The starting design is a nanobody against bL17, a protein of the bacterial large ribosomal subunit. It lies mainly across the target's strands, using all three CDR loops and part of its framework. The structures and binding effects described here may be plausible, but they are computed, not measured.

Target: MRHRVKMRKLKRPTPHRLALLRQLACDLILSGKIETTTAKAKELRRFVEKLITKAKEFDPNNTKSPQSINSARYIFSFLQNKKAVKKLLEEITPKFKDRPGGYIRIIKLYQRAGDSAQKSIITFVN

Starting design: QVQLVESGGGVVQTGDSLMLSCTVSGHTSNRILDGWFRQTPRKQREFVAAIFVNDGSTIYGNSVKGRFTVSRDNAKNMVYLRMNSLKPEDTAVYFCAVIVRPRDGDYDDDQIYYWGQGTQVTVSS

The two are predicted to dock like this:
Amino acid sequence: MRHRVKMRKLKRPTPHRLALLRQLACDLILSGKIETTTAKAKELRRFVEKLITKAKEFDPNNTKSPQSINSARYIFSFLQNKKAVKKLLEEITPKFKDRPGGYIRIIKLYQRAGDSAQKSIITFVN
Amino acid sequence: QVQLVESGGGVVQTGDSLMLSCTVSGHTSNRILDGWFRQTPRKQREFVAAIFVNDGSTIYGNSVKGRFTVSRDNAKNMVYLRMNSLKPEDTAVYFCAVIVRPRDGDYDDDQIYYWGQGTQVTVSS
């Protein structure tokens, strides 16, 4: 029988779940904040924080360096949206230059107990 | 210690506009959002709109996006909700809320809500 911790440790998303995460990540990056279920927000946070960590390897003063090229290609391979990649690299990530982590904030919205899915706002930490 | 007072509710016709005001008095640390919720007699309180204290950016519930605008006057410590193109479905008691995160920690932790008493908006067909 699997432990709960083991089930949370490593999940390779199915093609449908990867497409959902890509869409949500692009929406978050392009709009700066979105409303979604708390469960999706938590999953999206882990994913987008990895992208920001990788985006920090991009040097805006040396866009042709191997590190910058590798970072941009990695992020594009997932987001598959040039506007989202540009915004992540040029507008969002520079705000976190001196921050080691915790780039995403989730704010639970009021909802009575027993409703189908808890809703949250997910946004970037200012 | 935080007190919220809504005003501006009333009876209007379908298609009309209305502006709600919320005066926020008192003090609290770690205030993150000022917002609006609404409630009908048979449904849960529903998120309408919010404005972030730190940068003034906004977010809207899907049912009101494009029709409602939330704004804030920092000097007066007031929060506004401009409601355009009102529909009978918008009939509800509207509550102003201030959302506080009382301590650093997991961003998923429970938030504290301070609520006003509510103001009735009725949209006639």
């Amino acid at each position: 029988m699997r432990h709960r911790v083991k089930m949370r440790k490593l999940k390779r998303p199915t093609p449908h779940r990867l497409a959902l995460l890509r869409q949500l990540a692009c929406d978050l990056i392009l709009s700066g904040k979105i409303e979604t279920t708390t469960a999706k927000a938590k999953e999206l946070r882990r994913f987008v924080e990895k992208l920001i960590t990788k985006a920090k390897e991009f040097d805006p003063n040396n866009t042709k360096s191997p590190q910058s090229i590798n970072s941009a290609r990695y992020i594009f391979s997932f987001l598959q949206n040039k506007k989202a990649v540009k915004k992540l690299l040029e507008e969002i990530t520079p705000k976190f230059k001196d921050r080691p982590g915790g780039y995403i904030r989730i704010i639970k919205l009021y909802q009575r107990a027993g409703d189908s899915a808890q809703k949250s706002i997910i946004t970037f930490v200012n | 210690q935080v007190q919220l007072v809504e005003s501006g509710g009333g009876v209007v016709q379908t298609g009309d506009s209305l502006m709600l005001s919320c005066t926020v008095s008192g003090h609290t640390s770690n205030r993150i959002l000022d917002g609006w919720f609404r409630q009908t007699p048979r449904k849960q309180r529903e998120f309408v709109a919010a404005i972030f204290v730190n940068d003034g950016s906004t977010i809207y519930g899907n049912s009101v996006k494009g029709r409602f605008t939330v704004s804030r006057d920092n000097a007066k410590n007031m929060v506004y909700l401009r409601m355009n193109s009102l529909k009978p479905e918008d009939t509800a008691v509207y509550f102003c809320a201030v959302i506080v995160r009382p301590r650093d920690g997991d961003y998923d932790d429970d938030q504290i809500y301070y609520w006003g008493q509510g103001t009735q908006v009725t949209v006639s067909s």

Numbering is sequential along each chain, not by an antibody scheme. From CDR1, I32 and L33 rest on target I107, while CDR2 gathers around target K33. CDR3 hydrogen-bonds to the target backbone at I106, K108 and Y110, and forms salt bridges to a helix. Framework side chains cover target E35, L109 and Y110. This is our first working design.

## Round 1: L33N and F52Y

Binder L33 touches target I107, and F52 in CDR2 lies against target K33, I107 and T123. With both replaced, the nanobody is expected to be a much weaker binder. It cannot be placed reliably on the target. Adding polar groups at a largely nonpolar contact may be the cause.

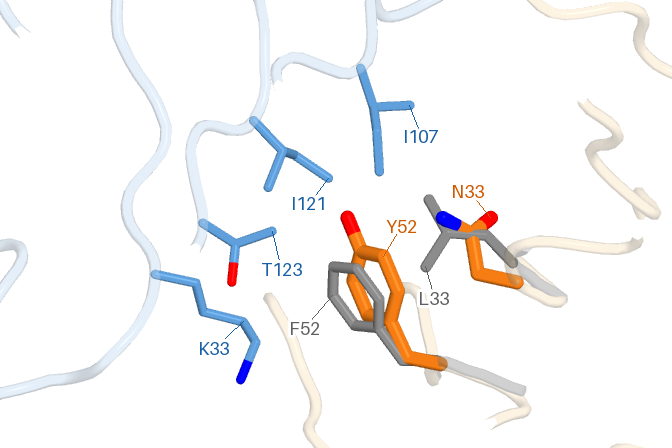
L33N and F52Y, overlaid on the earlier pose near target K33, I107, I121 and T123, with old side chains gray, new ones orange and target residues blue. Dashes in these pictures mark polar contacts in a single prediction; the text counts only contacts that most of the models share.

## Round 2: N54Q, Y107N and Q111Y

Binder N54 grazes target N126, binder Y107 has no steady partner, and binder Q111 touches target I107 and K108, hydrogen-bonding to the latter's backbone. The predicted effect is neutral, and the working design stays. Q54 and N107 behave like their predecessors. Y111 keeps only target I107, which binder I32 now leaves. The contacts do not explain why these losses cost so little.

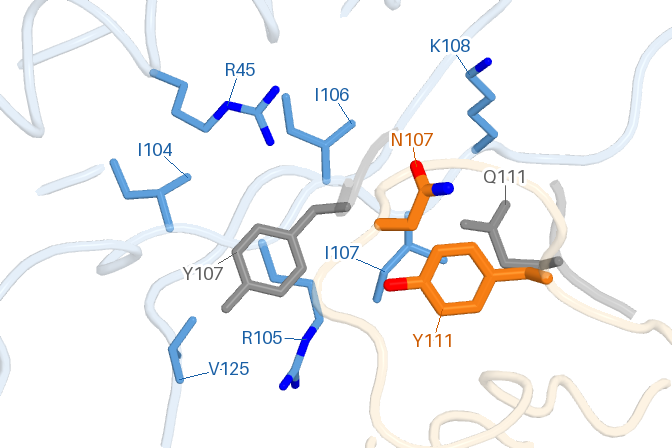
Q111Y and Y107N beside target R45 and the stretch from I104 to K108.

## Round 3: I32L and D108S

Binder I32 sits on target I107, while D108 in CDR3 touches target I106 and forms salt bridges with target K42 and R45. The pair of replacements is computed to be favorable and enters the working design.

L32 reaches target R105 as well as I107. S108 has no lasting contact, but binder D109 takes up a salt bridge to target R45, and binder I99 settles on target I107. Broader packing and a rearranged CDR3 may outweigh the lost bridges, though neither replacement can be credited alone.

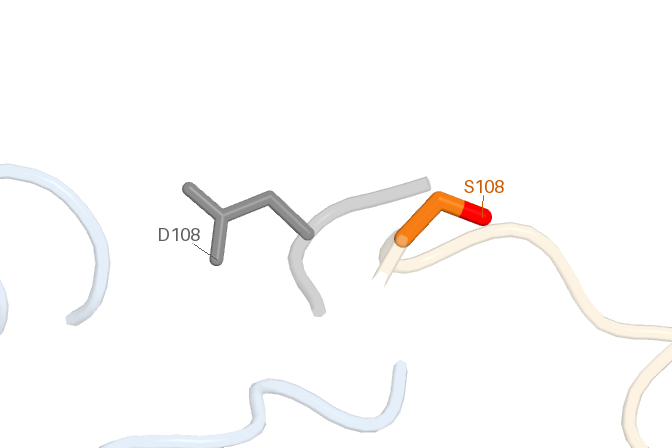
D108S, with the old binder overlaid on the new pose and no target residue near enough to draw.

## Round 4: I59M

I59 in CDR2 lies against target K33, I34 and I121. Methionine here is predicted to be helpful and is carried forward. It keeps those partners and adds target E35, probably because its unbranched chain reaches farther. Nearby, binder D55 gains a salt bridge to target K33, while binder F52 leaves target I107 and T123.

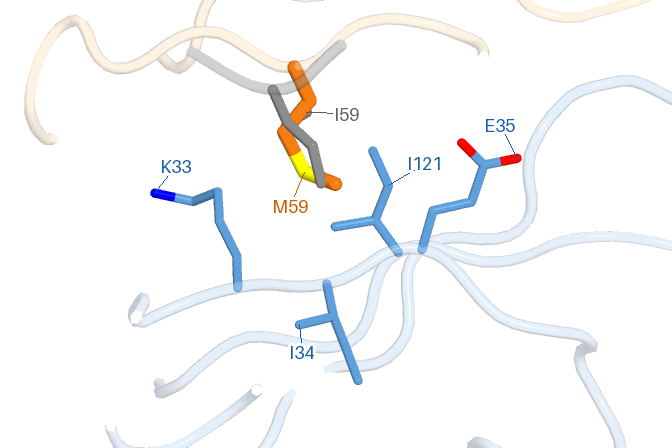
I59M among target K33, I34, E35 and I121.

## Round 5: Y107G and Q111E

Binder Y107 now rests on target R99, and binder Q111 still meets target I107 and K108. The predicted effect is strongly negative. G107 makes no steady contact, E111 loses target K108 and its backbone hydrogen bond, and binder D109 loses a bond to the target I106 backbone. Glycine may loosen the loop, and glutamate lacks glutamine's side-chain hydrogen-bond donor, so either could contribute.

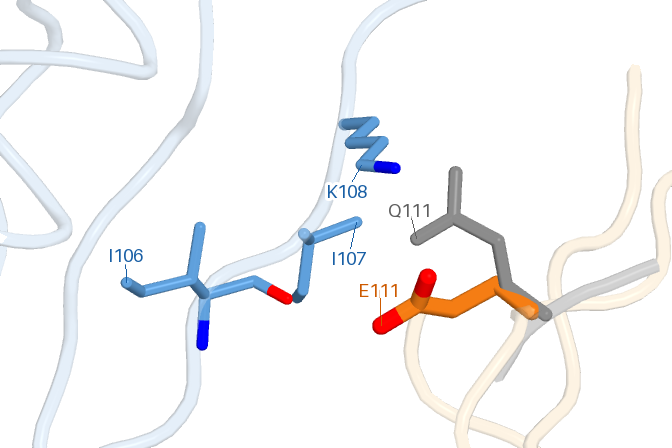
Q111E next to target I106, I107 and K108.

## Round 6: L32G, S57G and Y107W

In the binder, L32 covers target R105 and I107, S57 hydrogen-bonds to target K33, and Y107 touches target R99. Replacing all three is computed to be highly unfavorable. No dependable binding arrangement emerges, so the cause is uncertain. The glycines remove contacting side chains and may make two loops too flexible.

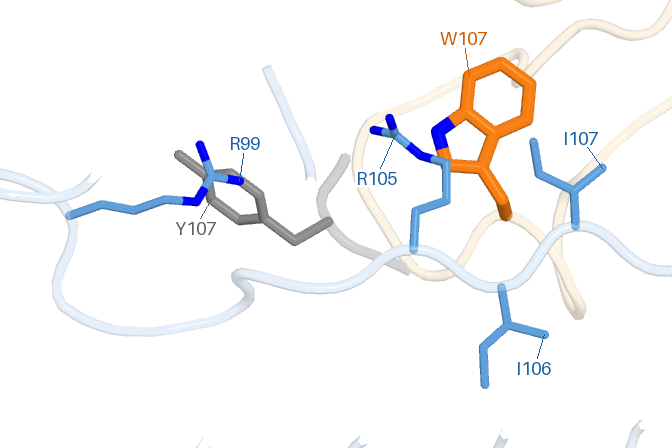
Y107W, overlaid on the earlier pose near target R99, R105, I106 and I107.

## Round 7: D55W

D55 in CDR2 pairs its charge with target K33. The tryptophan variant is expected to be a far weaker binder. W55 touches and hydrogen-bonds to target N126, but the salt bridge is gone, as are the hydrogen bonds from binder S57 to target K33 and binder D109 to target I106. A bulky ring seems to disturb this polar region more than its new contact repays.

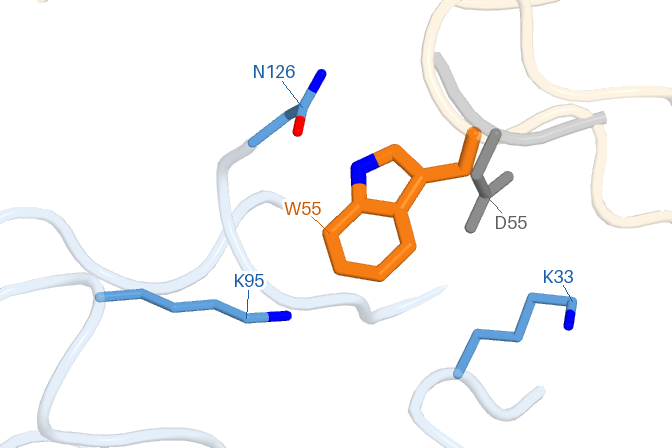
D55W with target K33, K95 and N126.

## Round 8: D109Q

D109 in CDR3 links to target R45 by a salt bridge and to the target I106 backbone by a hydrogen bond. This replacement is predicted to be harmful. Q109 holds neither partner, suggesting that a short, negatively charged side chain helps secure the loop here.

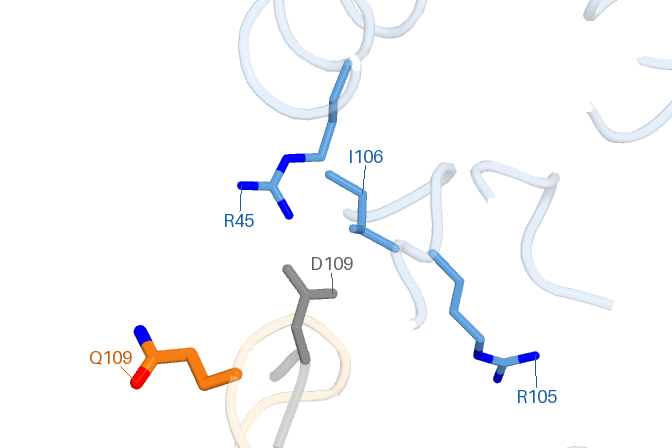
D109Q near target R45, R105 and I106.

## Round 9: F52Y

Binder F52 now lies against target K33 and I121. Tyrosine adds just a hydroxyl, and the predicted effect is large and negative. Y52 keeps target K33 but loses I121, and binder D109 loses its backbone bond to target I106. The site may have little room for a longer, polar-tipped ring, which could also help explain round 1.

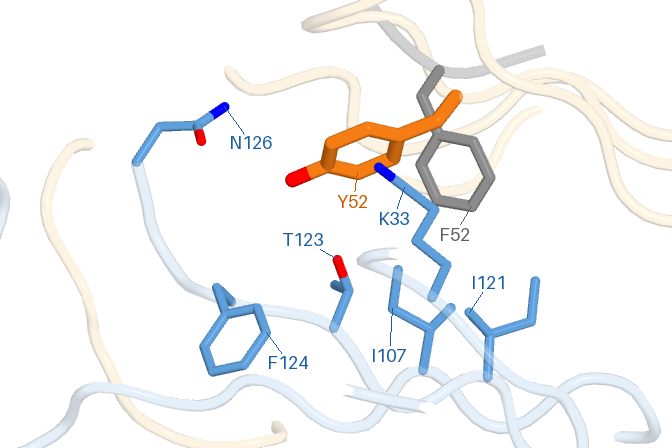
F52Y with target residues including K33, I107, I121 and T123.

## Round 10: F52Y and Y113R

Binder F52 starts from the same contacts. Y113 in CDR3 leans on target Y110 and hydrogen-bonds to the target backbone at K108 and Y110. The combination is computed to be very unfavorable. Y52 keeps both partners this time, whereas R113 only brushes target K108. Since F52Y alone is predicted to be very harmful, the arginine's share is unclear.

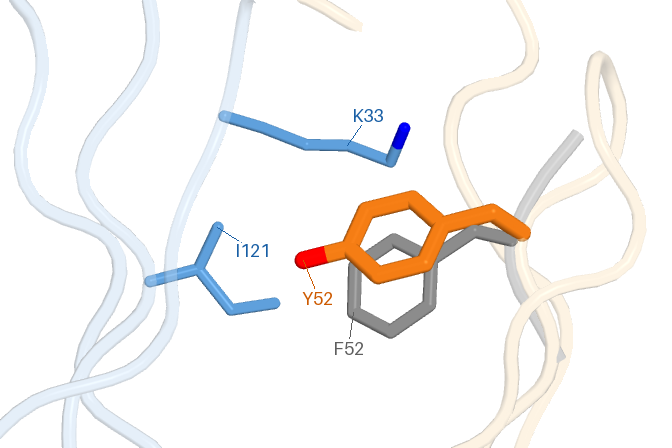
F52Y beside target K33 and I121, with the old binder overlaid on the new pose.

## Round 11: N30Y, F52L and V53A

Binder N30 in CDR1 and V53 in CDR2 have no steady partners, while F52 contacts target K33 and I121. The predicted effect is positive, and all three replacements join the working design.

L52 keeps both partners, and Y30 and A53 remain unengaged. Binder N54 gains hydrogen bonds to target T123 and the F124 backbone, although the binder gives up the D55 salt bridge and some packing by L33 and R45. Smaller side chains at 52 and 53 may let CDR2 settle closer to the strand, but no replacement is isolated.

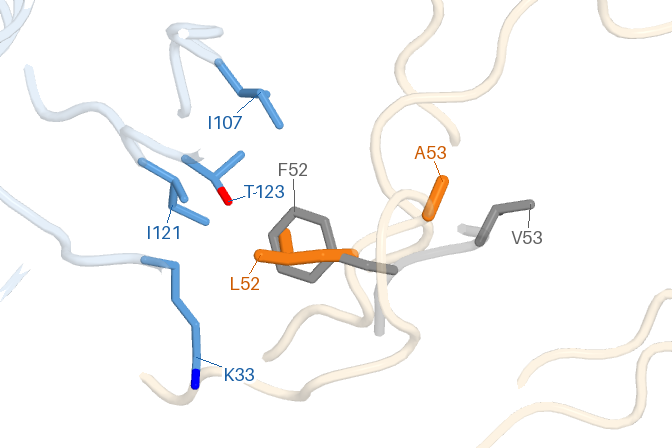
F52L and V53A near target K33, I107, I121 and T123.

## Round 12: M59Y, Y107S and Y113E

Binder M59 spans target K33, I34, E35 and I121, and binder Y107 skims target R99 and G102. Binder Y113 bonds to the target K108 backbone and touches target Q111. Together the replacements are predicted to be very harmful.

Y59 loses target I34, S107 makes only glancing contacts, and E113 disengages. Binder N54 also loses its bonds to target T123 and F124. New contacts, including a salt bridge from binder D106 to target R99, apparently cannot offset the losses along the strands.

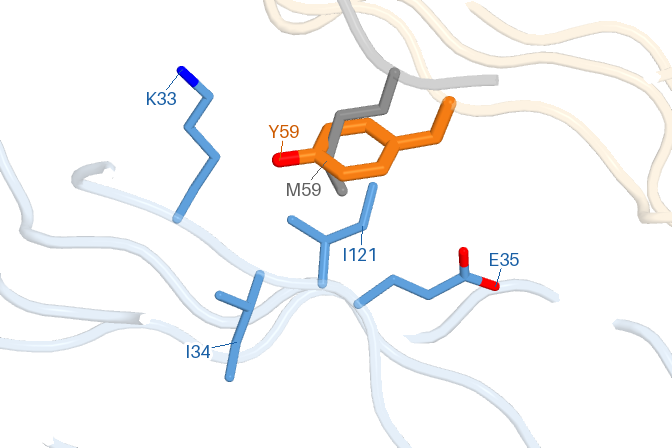
M59Y among target K33, I34, E35 and I121.

## Round 13: L32Q, N54L and S57I

Binder L32 rests on target R105 and I107, and S57 on target K33. Binder N54 hydrogen-bonds to target T123, F124 and N126. This variant is expected to be a much weaker binder. Q32 and I57 keep the same partners, but L54 merely touches target N126. Leucine's side chain cannot hydrogen-bond, a likely cost, and polar glutamine may suit target I107 poorly.

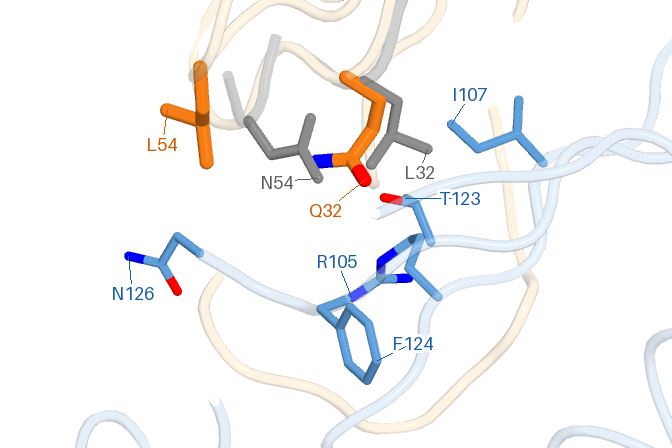
N54L and L32Q with target R105, I107, T123, F124 and N126.

## Round 14: L33V, N54L and D106R

Binder L33 lightly touches target I107, L109 and I121, N54 has the bonds just described, and the backbone of binder D106 bonds to target R105. The set is computed to be unfavorable. V33 gains firmer contact with target I107, but L54 again loses the hydrogen bonds. R106 keeps its backbone bond while bringing positive charge near target R99. Both lost bonds and repulsion may contribute.

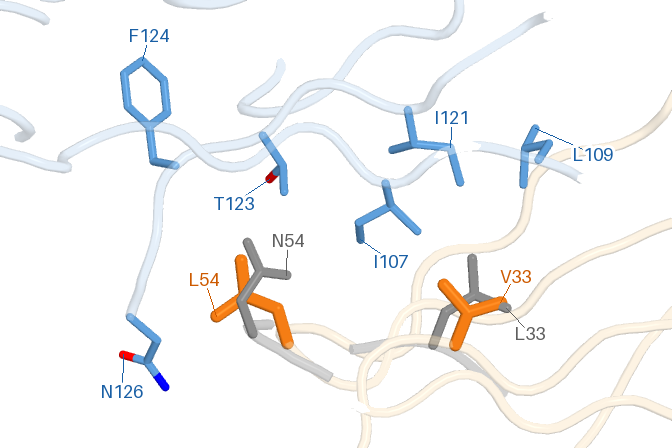
N54L and L33V with target I107, L109, I121, T123, F124 and N126.

## Round 15: I99V

I99 in CDR3 sits against target I107. Shortening it is predicted to be harmless but brings no gain, so isoleucine stays. V99 scarcely reaches target I107, while framework contacts shift, with binder F37 and R45 meeting target Y110 and binder Q44 meeting target R112. Gains and losses may roughly cancel.

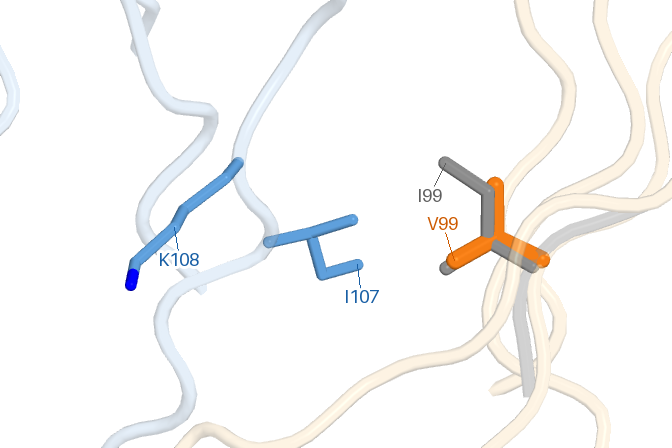
I99V beside target I107 and K108.

## The final design

The best design carries I32L and D108S from round 3, I59M from round 4, and N30Y, F52L and V53A from round 11. It is expected to be a much stronger binder than the start, with moderate confidence in its modelled interface.

Final design: QVQLVESGGGVVQTGDSLMLSCTVSGHTSYRLLDGWFRQTPRKQREFVAAILANDGSTMYGNSVKGRFTVSRDNAKNMVYLRMNSLKPEDTAVYFCAVIVRPRDGDYSDDQIYYWGQGTQVTVSS

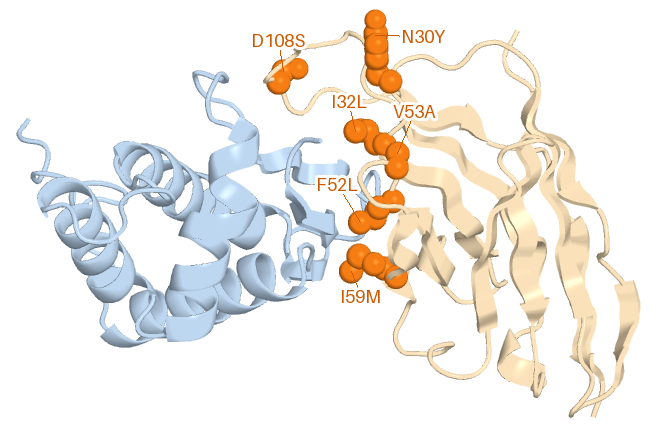
The final complex, with the target pale blue, the binder pale orange and side chains that differ from the start as orange spheres.

The predictions favor aliphatic side chains over the target's strands: binder L32 and I99 on target I107, with valine tolerated at 99, and binder L52 and M59 against target K33 and I121. Framework F37 and F47 add aromatic cover around target L109 and Y110.

Around this packing, they favor well-placed polar groups: asparagine at binder 54 for target T123 and F124, and aspartate at binder 109 for target R45. Binder Q111 and Y113 bond to the target K108 backbone, although tyrosine at 111 is tolerated in one combination.

They disfavor tyrosine at binder 52, tryptophan at 55 and glutamine at 109, each tested alone. On the less direct evidence of combined replacements, they also argue against leucine at 54, tyrosine at 59, charged residues at 111 or 113, and glycine in place of contacting loop residues.